Researcher: The target is sucrose-6-phosphate hydrolase from Enterobacterales: MKRNCTGQGNACDAPELDASRLEFELSAACAKLDFAGALHLTVDGNGLRLERASLQTGETLTRYWLGEVHHLRVLCDRSSVEIFINHGEGVMSSRYFPDQPARVRFEGASDITLRYWSLRGCMVE

The starting minibinder is: EIIIALDPDGKGKAQRVAFFDEKGRRHQLSAKLSADPEKLKSQIAFLREIFPNYTFEVKDGRLIIRR

A model of the two together, with the target as the first chain:
Amino acid sequence: MKRNCTGQGNACDAPELDASRLEFELSAACAKLDFAGALHLTVDGNGLRLERASLQTGETLTRYWLGEVHHLRVLCDRSSVEIFINHGEGVMSSRYFPDQPARVRFEGASDITLRYWSLRGCMVE
Amino acid sequence: EIIIALDPDGKGKAQRVAFFDEKGRRHQLSAKLSADPEKLKSQIAFLREIFPNYTFEVKDGRLIIRR
């Protein structure tokens, strides 16, 4: 199943999406994303922040992209997230380890454009 | 000591560095630092807020970061 959600303005009422096999593209000045409570992305005027707990220590591991963010393309499944920043200027990836079904929620978004696809596998030829 | 070059024409690559907070947690930063004084000031202010245990100094087109 493929679905597209596009919105312009200060907020987007994006639904909670099944992240177990998901691709999405996001353009936003500010946004927060929550992957099953186990991995969090924050986009703001300073860049992109990725946060998750370390399996080894339980402490928060953080990755930062410090620079302008114009576009994010995100590929995710049940245990991993891969982020392409500004059409390839940066790449950020991480495993995450949810103890619940893999879902992504979009929170606190401003001036957002979102497109997303849940891939069902039958369109590759 | 970590040294990140400023990107005066916007064509440089992001620089990737690792830093450690006071509790020893590893954090990764990829940075494309602006040569525009206003944007750079904002970027440094952000870095000072999230890494208060480091010092930040701009010299000769570079940001110098020390623990």

Modeller: All the structures and outcomes here are computed predictions, unverified by measurement.

Researcher: What do the binder substitutions F19→N and A31→L do?

Modeller: They are predicted to be harmless but no help, so the starting design remains the baseline. The larger L31 rests against target L66, while N19 gives up a faint contact with target Y64. Losses elsewhere, including binder K32's salt bridge to target E89, may cancel the gain.

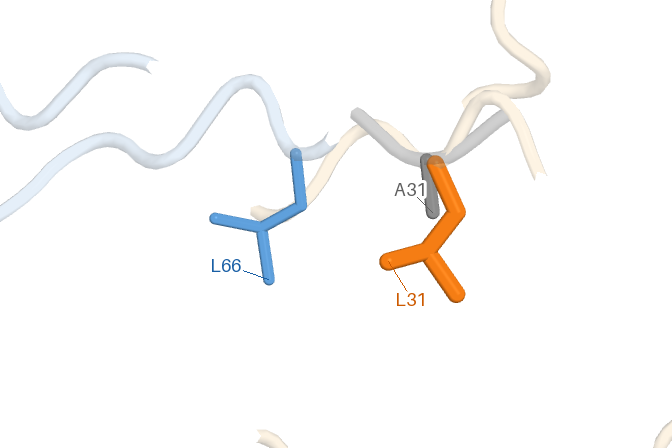
A31→L beside target L66, with the old side chain gray, the new one orange and the target blue. Here and below, any dashes link polar atoms that lie close in one sampled model; the text counts only contacts that most of the models share.

Researcher: What about H27→Y, Q28→R and K32→A?

Modeller: That variant ranks lower, with no reliable pose. Binder Q28 hydrogen-bonds to target R63, so an arginine there might be repelled, and alanine cannot keep K32's salt bridge.

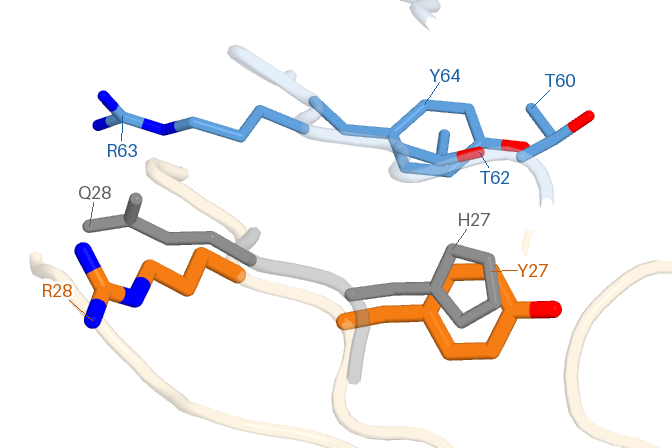
Q28→R and H27→Y with target T60, T62, R63 and Y64.

Researcher: And H27→K, Q28→E and S30→T?

Modeller: It ranks about level, and the baseline stays. E28 forms a salt bridge with target R63, K27 leans on target T62, and T30 keeps serine's contacts. These additions don't explain the lack of gain.

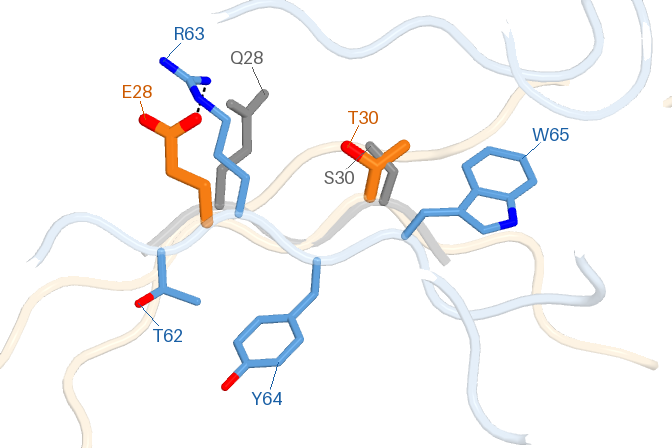
Q28→E and S30→T with target T62, R63, Y64 and W65.

Researcher: How does L29→Q with K39→R fare?

Modeller: Predicted affinity is far lower, and the binder's placement is uncertain. Arginine keeps the charge facing target E68, so I suspect the loss of leucine's nonpolar contact with target Y64, though neither substitution is isolated.

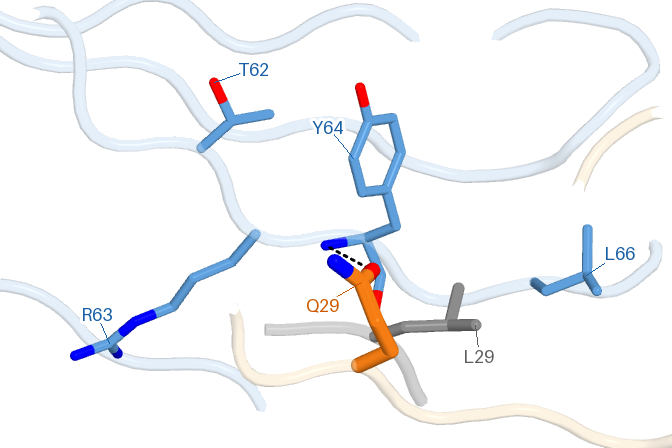
L29→Q with target T62, R63, Y64 and L66.

Researcher: What happens with R25→I and S42→D?

Modeller: The ranking hardly moves, and neither is kept. Isoleucine lies against target E59 as arginine does, and binder position 42 still only grazes target N46.

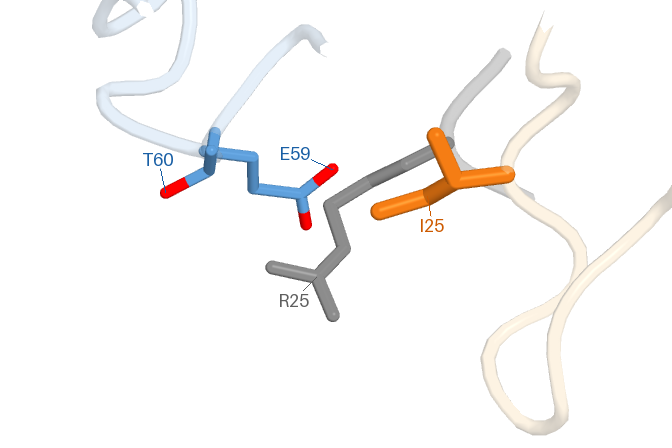
R25→I with target E59 and T60.

Researcher: And A14→P with S30→I?

Modeller: This is a better predicted binder and becomes the baseline. I30, on the binder's third strand, keeps the backbone hydrogen bonds to target Y64 and L66 and probably offers target W65 more nonpolar surface. In a binder loop, P14 retains contact with W65 and also reaches target E89. Either could be responsible.

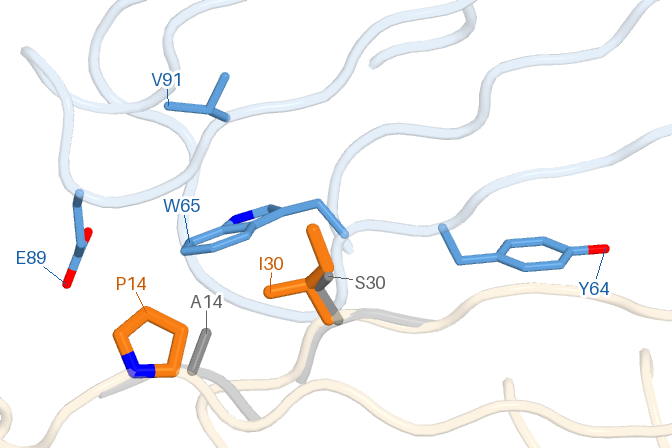
S30→I and A14→P with target Y64, W65, E89 and V91.

Researcher: What do K32→L and S42→T do?

Modeller: They are predicted to be harmful. Leucine touches target W65 and E89 but cannot form lysine's salt bridge. Threonine loses the hydrogen bond that S42 makes to target N46 in this baseline. Both polar losses may count.

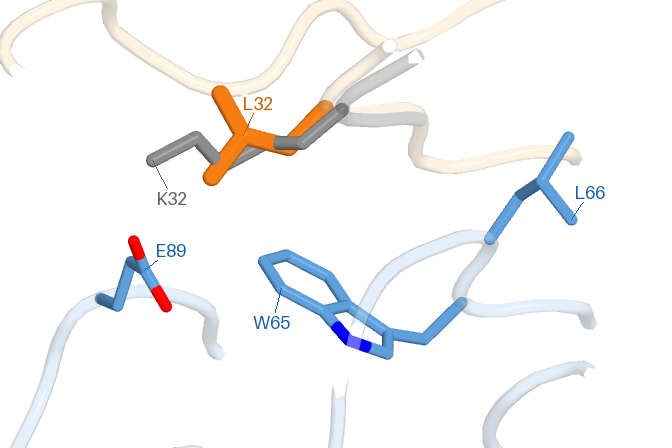
K32→L with target W65, L66 and E89.

Researcher: How about Q28→E, S42→K and E49→R?

Modeller: Predicted affinity is far higher, making this the baseline. E28 turns a hydrogen bond with target R63 into a salt bridge and adds a backbone bond to target T62. On the binder's helix, previously unengaged position 49 pairs with target D44, while K42 trades a hydrogen bond for packing against target N46. Complementary charges plausibly help, but E28 also appears in an earlier neutral variant, so it cannot take sole credit.

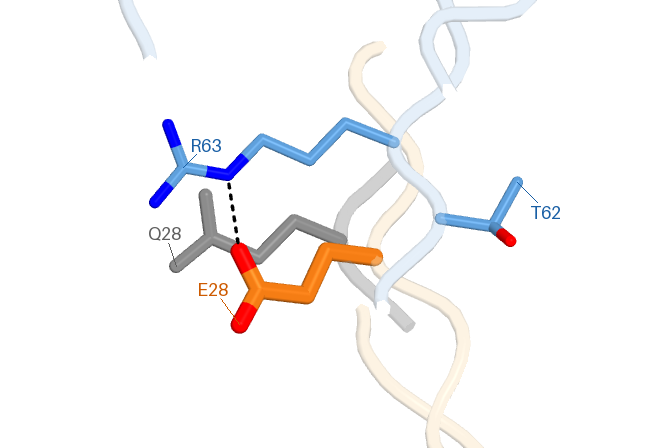
Q28→E with target T62 and R63.

Researcher: What comes of E28→D and L47→I?

Modeller: The variant underperforms in silico. Aspartate keeps the backbone bonds but loses the salt bridge to target R63, presumably through shorter reach. Isoleucine holds on to target L66 but lets go of Y64.

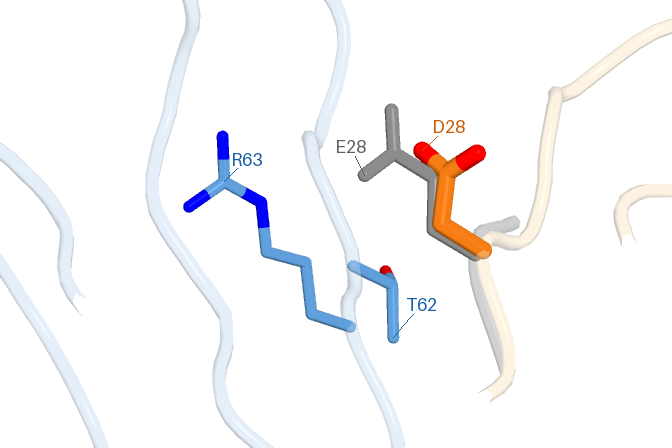
E28→D with target T62 and R63.

Researcher: And E28→Y with L29→I?

Modeller: It ranks lower. Tyrosine lies against target R63 without pairing charges, and I29 touches target Y64 but no longer L66. Branching closer to the backbone may suit that spot less well.

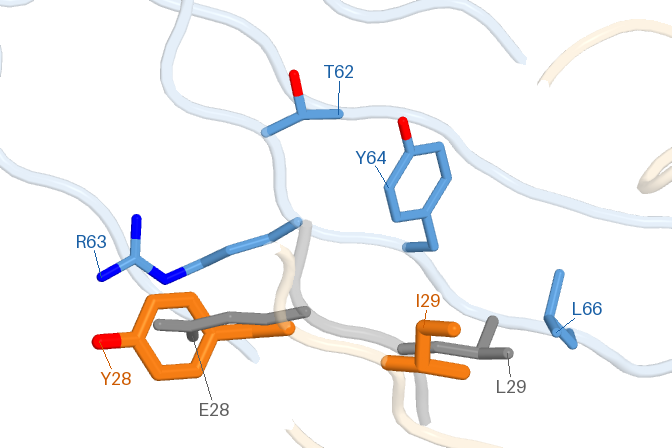
E28→Y and L29→I with target T62, R63, Y64 and L66.

Researcher: What about H27→L and Q43→L?

Modeller: That is a much poorer predicted binder, without a dependable pose. Leucine cannot reproduce H27's hydrogen bond to target Y64, and may fit less well than Q43 beside target G67, but the cause is unresolved.

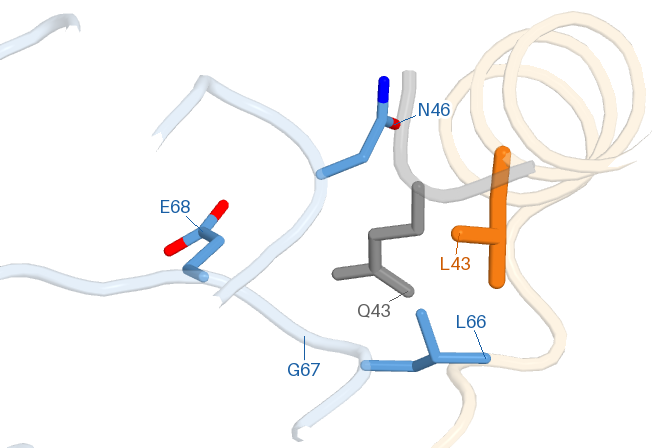
Q43→L with target N46, L66, G67 and E68.

Researcher: How do A31→I and K39→E compare?

Modeller: Predicted affinity is lower. I31 gains packing against target L66, but reversing the charge at binder position 39 removes the salt bridge to target E68 and probably adds repulsion. Binder H27 also loses hold of target Y64.

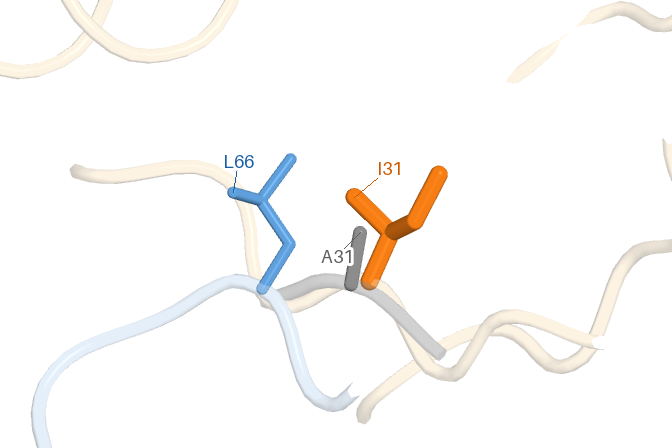
A31→I with target L66.

Researcher: And K32→L with L47→E?

Modeller: It ranks far lower, and no trustworthy pose emerges. K32→L again removes the charge that pairs with target E89. Binder L47 sits against target Y64 and L66, where burying a glutamate is likely costly.

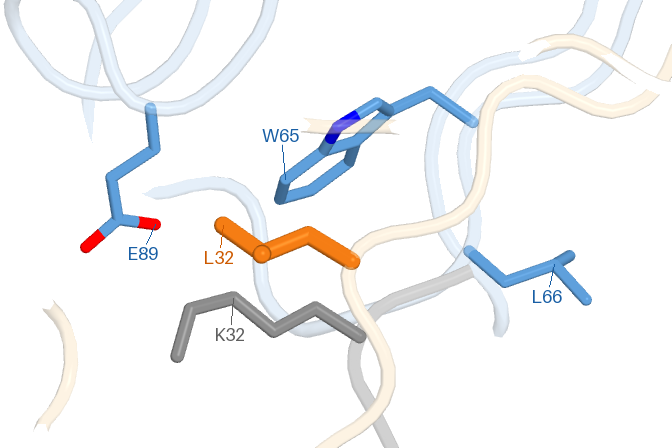
K32→L with target W65, L66 and E89.

Researcher: What do A5→N and H27→V do?

Modeller: They are predicted to be helpful, and both join the baseline. Valine, which suits strands, keeps contact with target Y64 without histidine's hydrogen bond, while binder position 5 makes no lasting contact either way. Elsewhere, binder R16 gains a hydrogen bond to target V91's backbone, but binder K32 loses its salt bridge. These mixed shifts don't single out a cause.

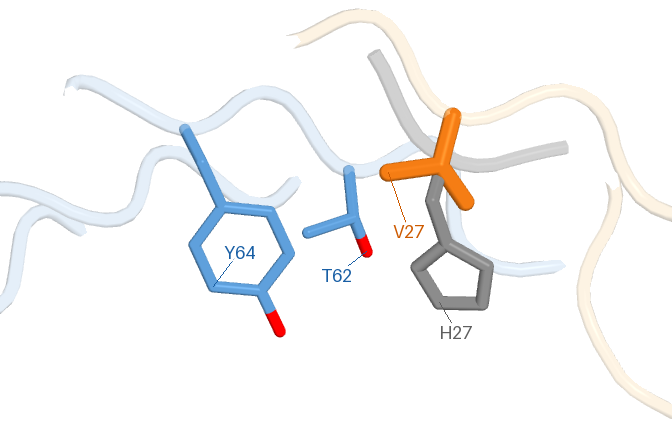
H27→V with target T62 and Y64.

Researcher: How about R26→T, V27→T and L29→F?

Modeller: The variant underperforms badly in silico. T27 still meets target Y64, F29 meets target Y64 and L66, and T26 stays unengaged. Binder R16 loses its hydrogen bond, and K32 leaves target W65 while regaining its salt bridge. Added polarity or bulk beside Y64 may hurt, but the contacts hardly explain so large a drop.

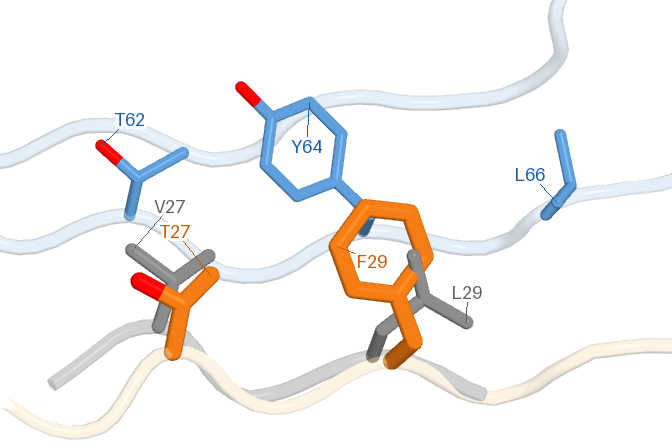
L29→F and V27→T with target T62, Y64 and L66.

Researcher: And R25→I with L47→Y?

Modeller: Predicted affinity is much lower. Tyrosine adds a hydrogen bond to target G67's backbone, but I25 loses target E59, and binder P14, R16 and Q43 lose contacts as others form. Since R25→I is tolerated in an earlier variant, I suspect the bulky ring shifts the binder.

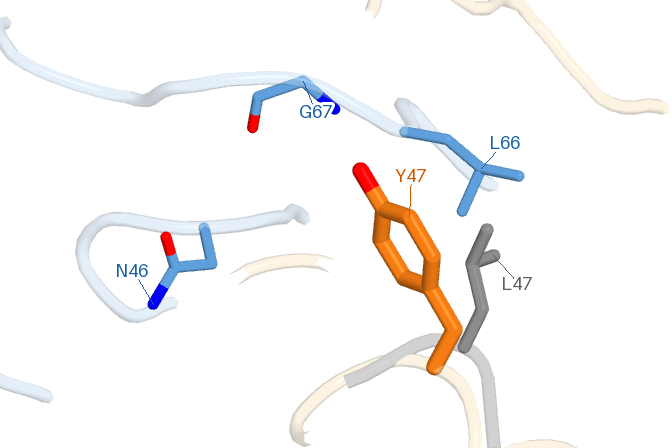
L47→Y with target N46, L66 and G67, the old binder laid onto the new pose.

Researcher: What happens with R25→L and E28→Y?

Modeller: It ranks about the same, leaving the baseline in place. Leucine preserves contact with target E59. Tyrosine keeps the backbone bond to target Y64 but drops the salt bridge to R63, suggesting that bridge is dispensable here.

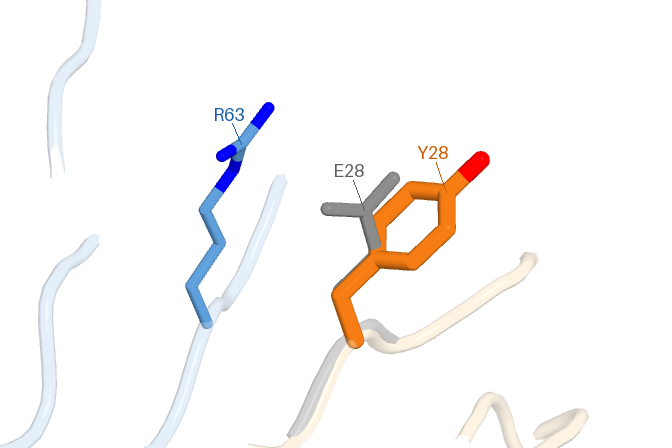
E28→Y with target R63.

Researcher: And K39→H with L47→M?

Modeller: They are predicted to be harmless, though neither is carried forward. Flexible, nonpolar methionine takes over leucine's contact with target L66. Histidine only brushes target E68, so losing that salt bridge seems tolerable.

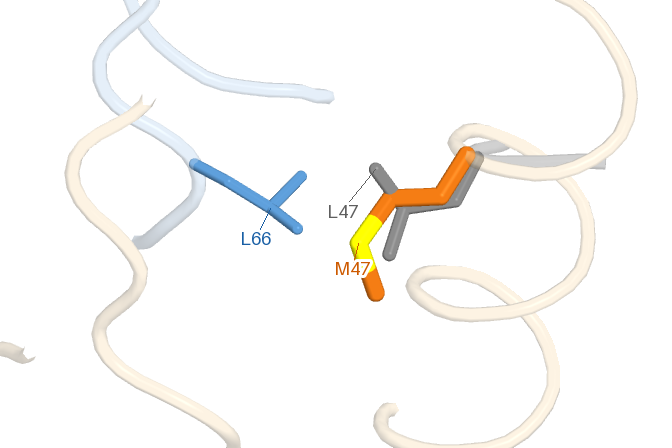
L47→M with target L66.

Researcher: Which design is best overall?

Modeller: The one carrying A5→N, A14→P, H27→V, Q28→E, S30→I, S42→K and E49→R. It ranks far higher than the start and has a confidently predicted interface: EIIINLDPDGKGKPQRVAFFDEKGRRVELIAKLSADPEKLKKQIAFLRRIFPNYTFEVKDGRLIIRR

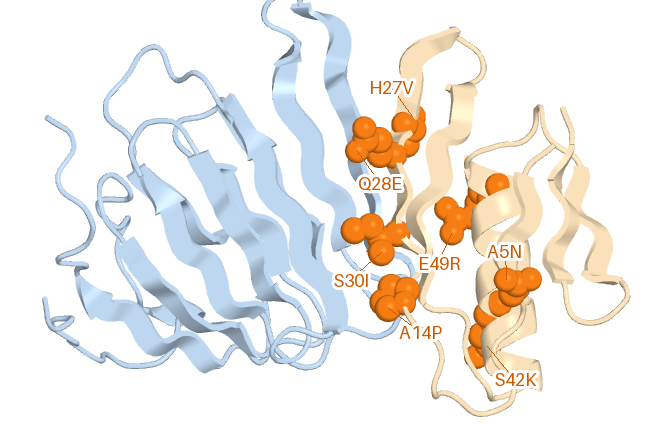
The final complex, with the target pale blue, the binder pale orange and side chains that differ from the start as orange spheres.

Researcher: What does this target want from a binder?

Modeller: The predictions favor a strand that pairs with the backbone of target Y64 and L66 through binder positions 28, 30 and 32, surrounded by nonpolar side chains. Binder P14 and I30 cover target W65, while binder V27, L29, F46, L47 and I50 cover the patch formed by target Y64 and L66. Leucine is favored at 29, and leucine or methionine at 47. Variants with polar, aromatic or beta-branched replacements at those two positions all rank lower, although each carries other substitutions.

Around that core, the predictions favor lysine at binder position 32, beside target W65 and E89, even though its salt bridge comes and goes. Binder E28 and K39 complement target R63 and E68, but some uncharged replacements are tolerated. Binder K42 and R49 arrive with the large gain, yet neither holds a steady contact in the final model. The charges to avoid appear to be those matching their target neighbors: positive at binder position 28 and negative at 39.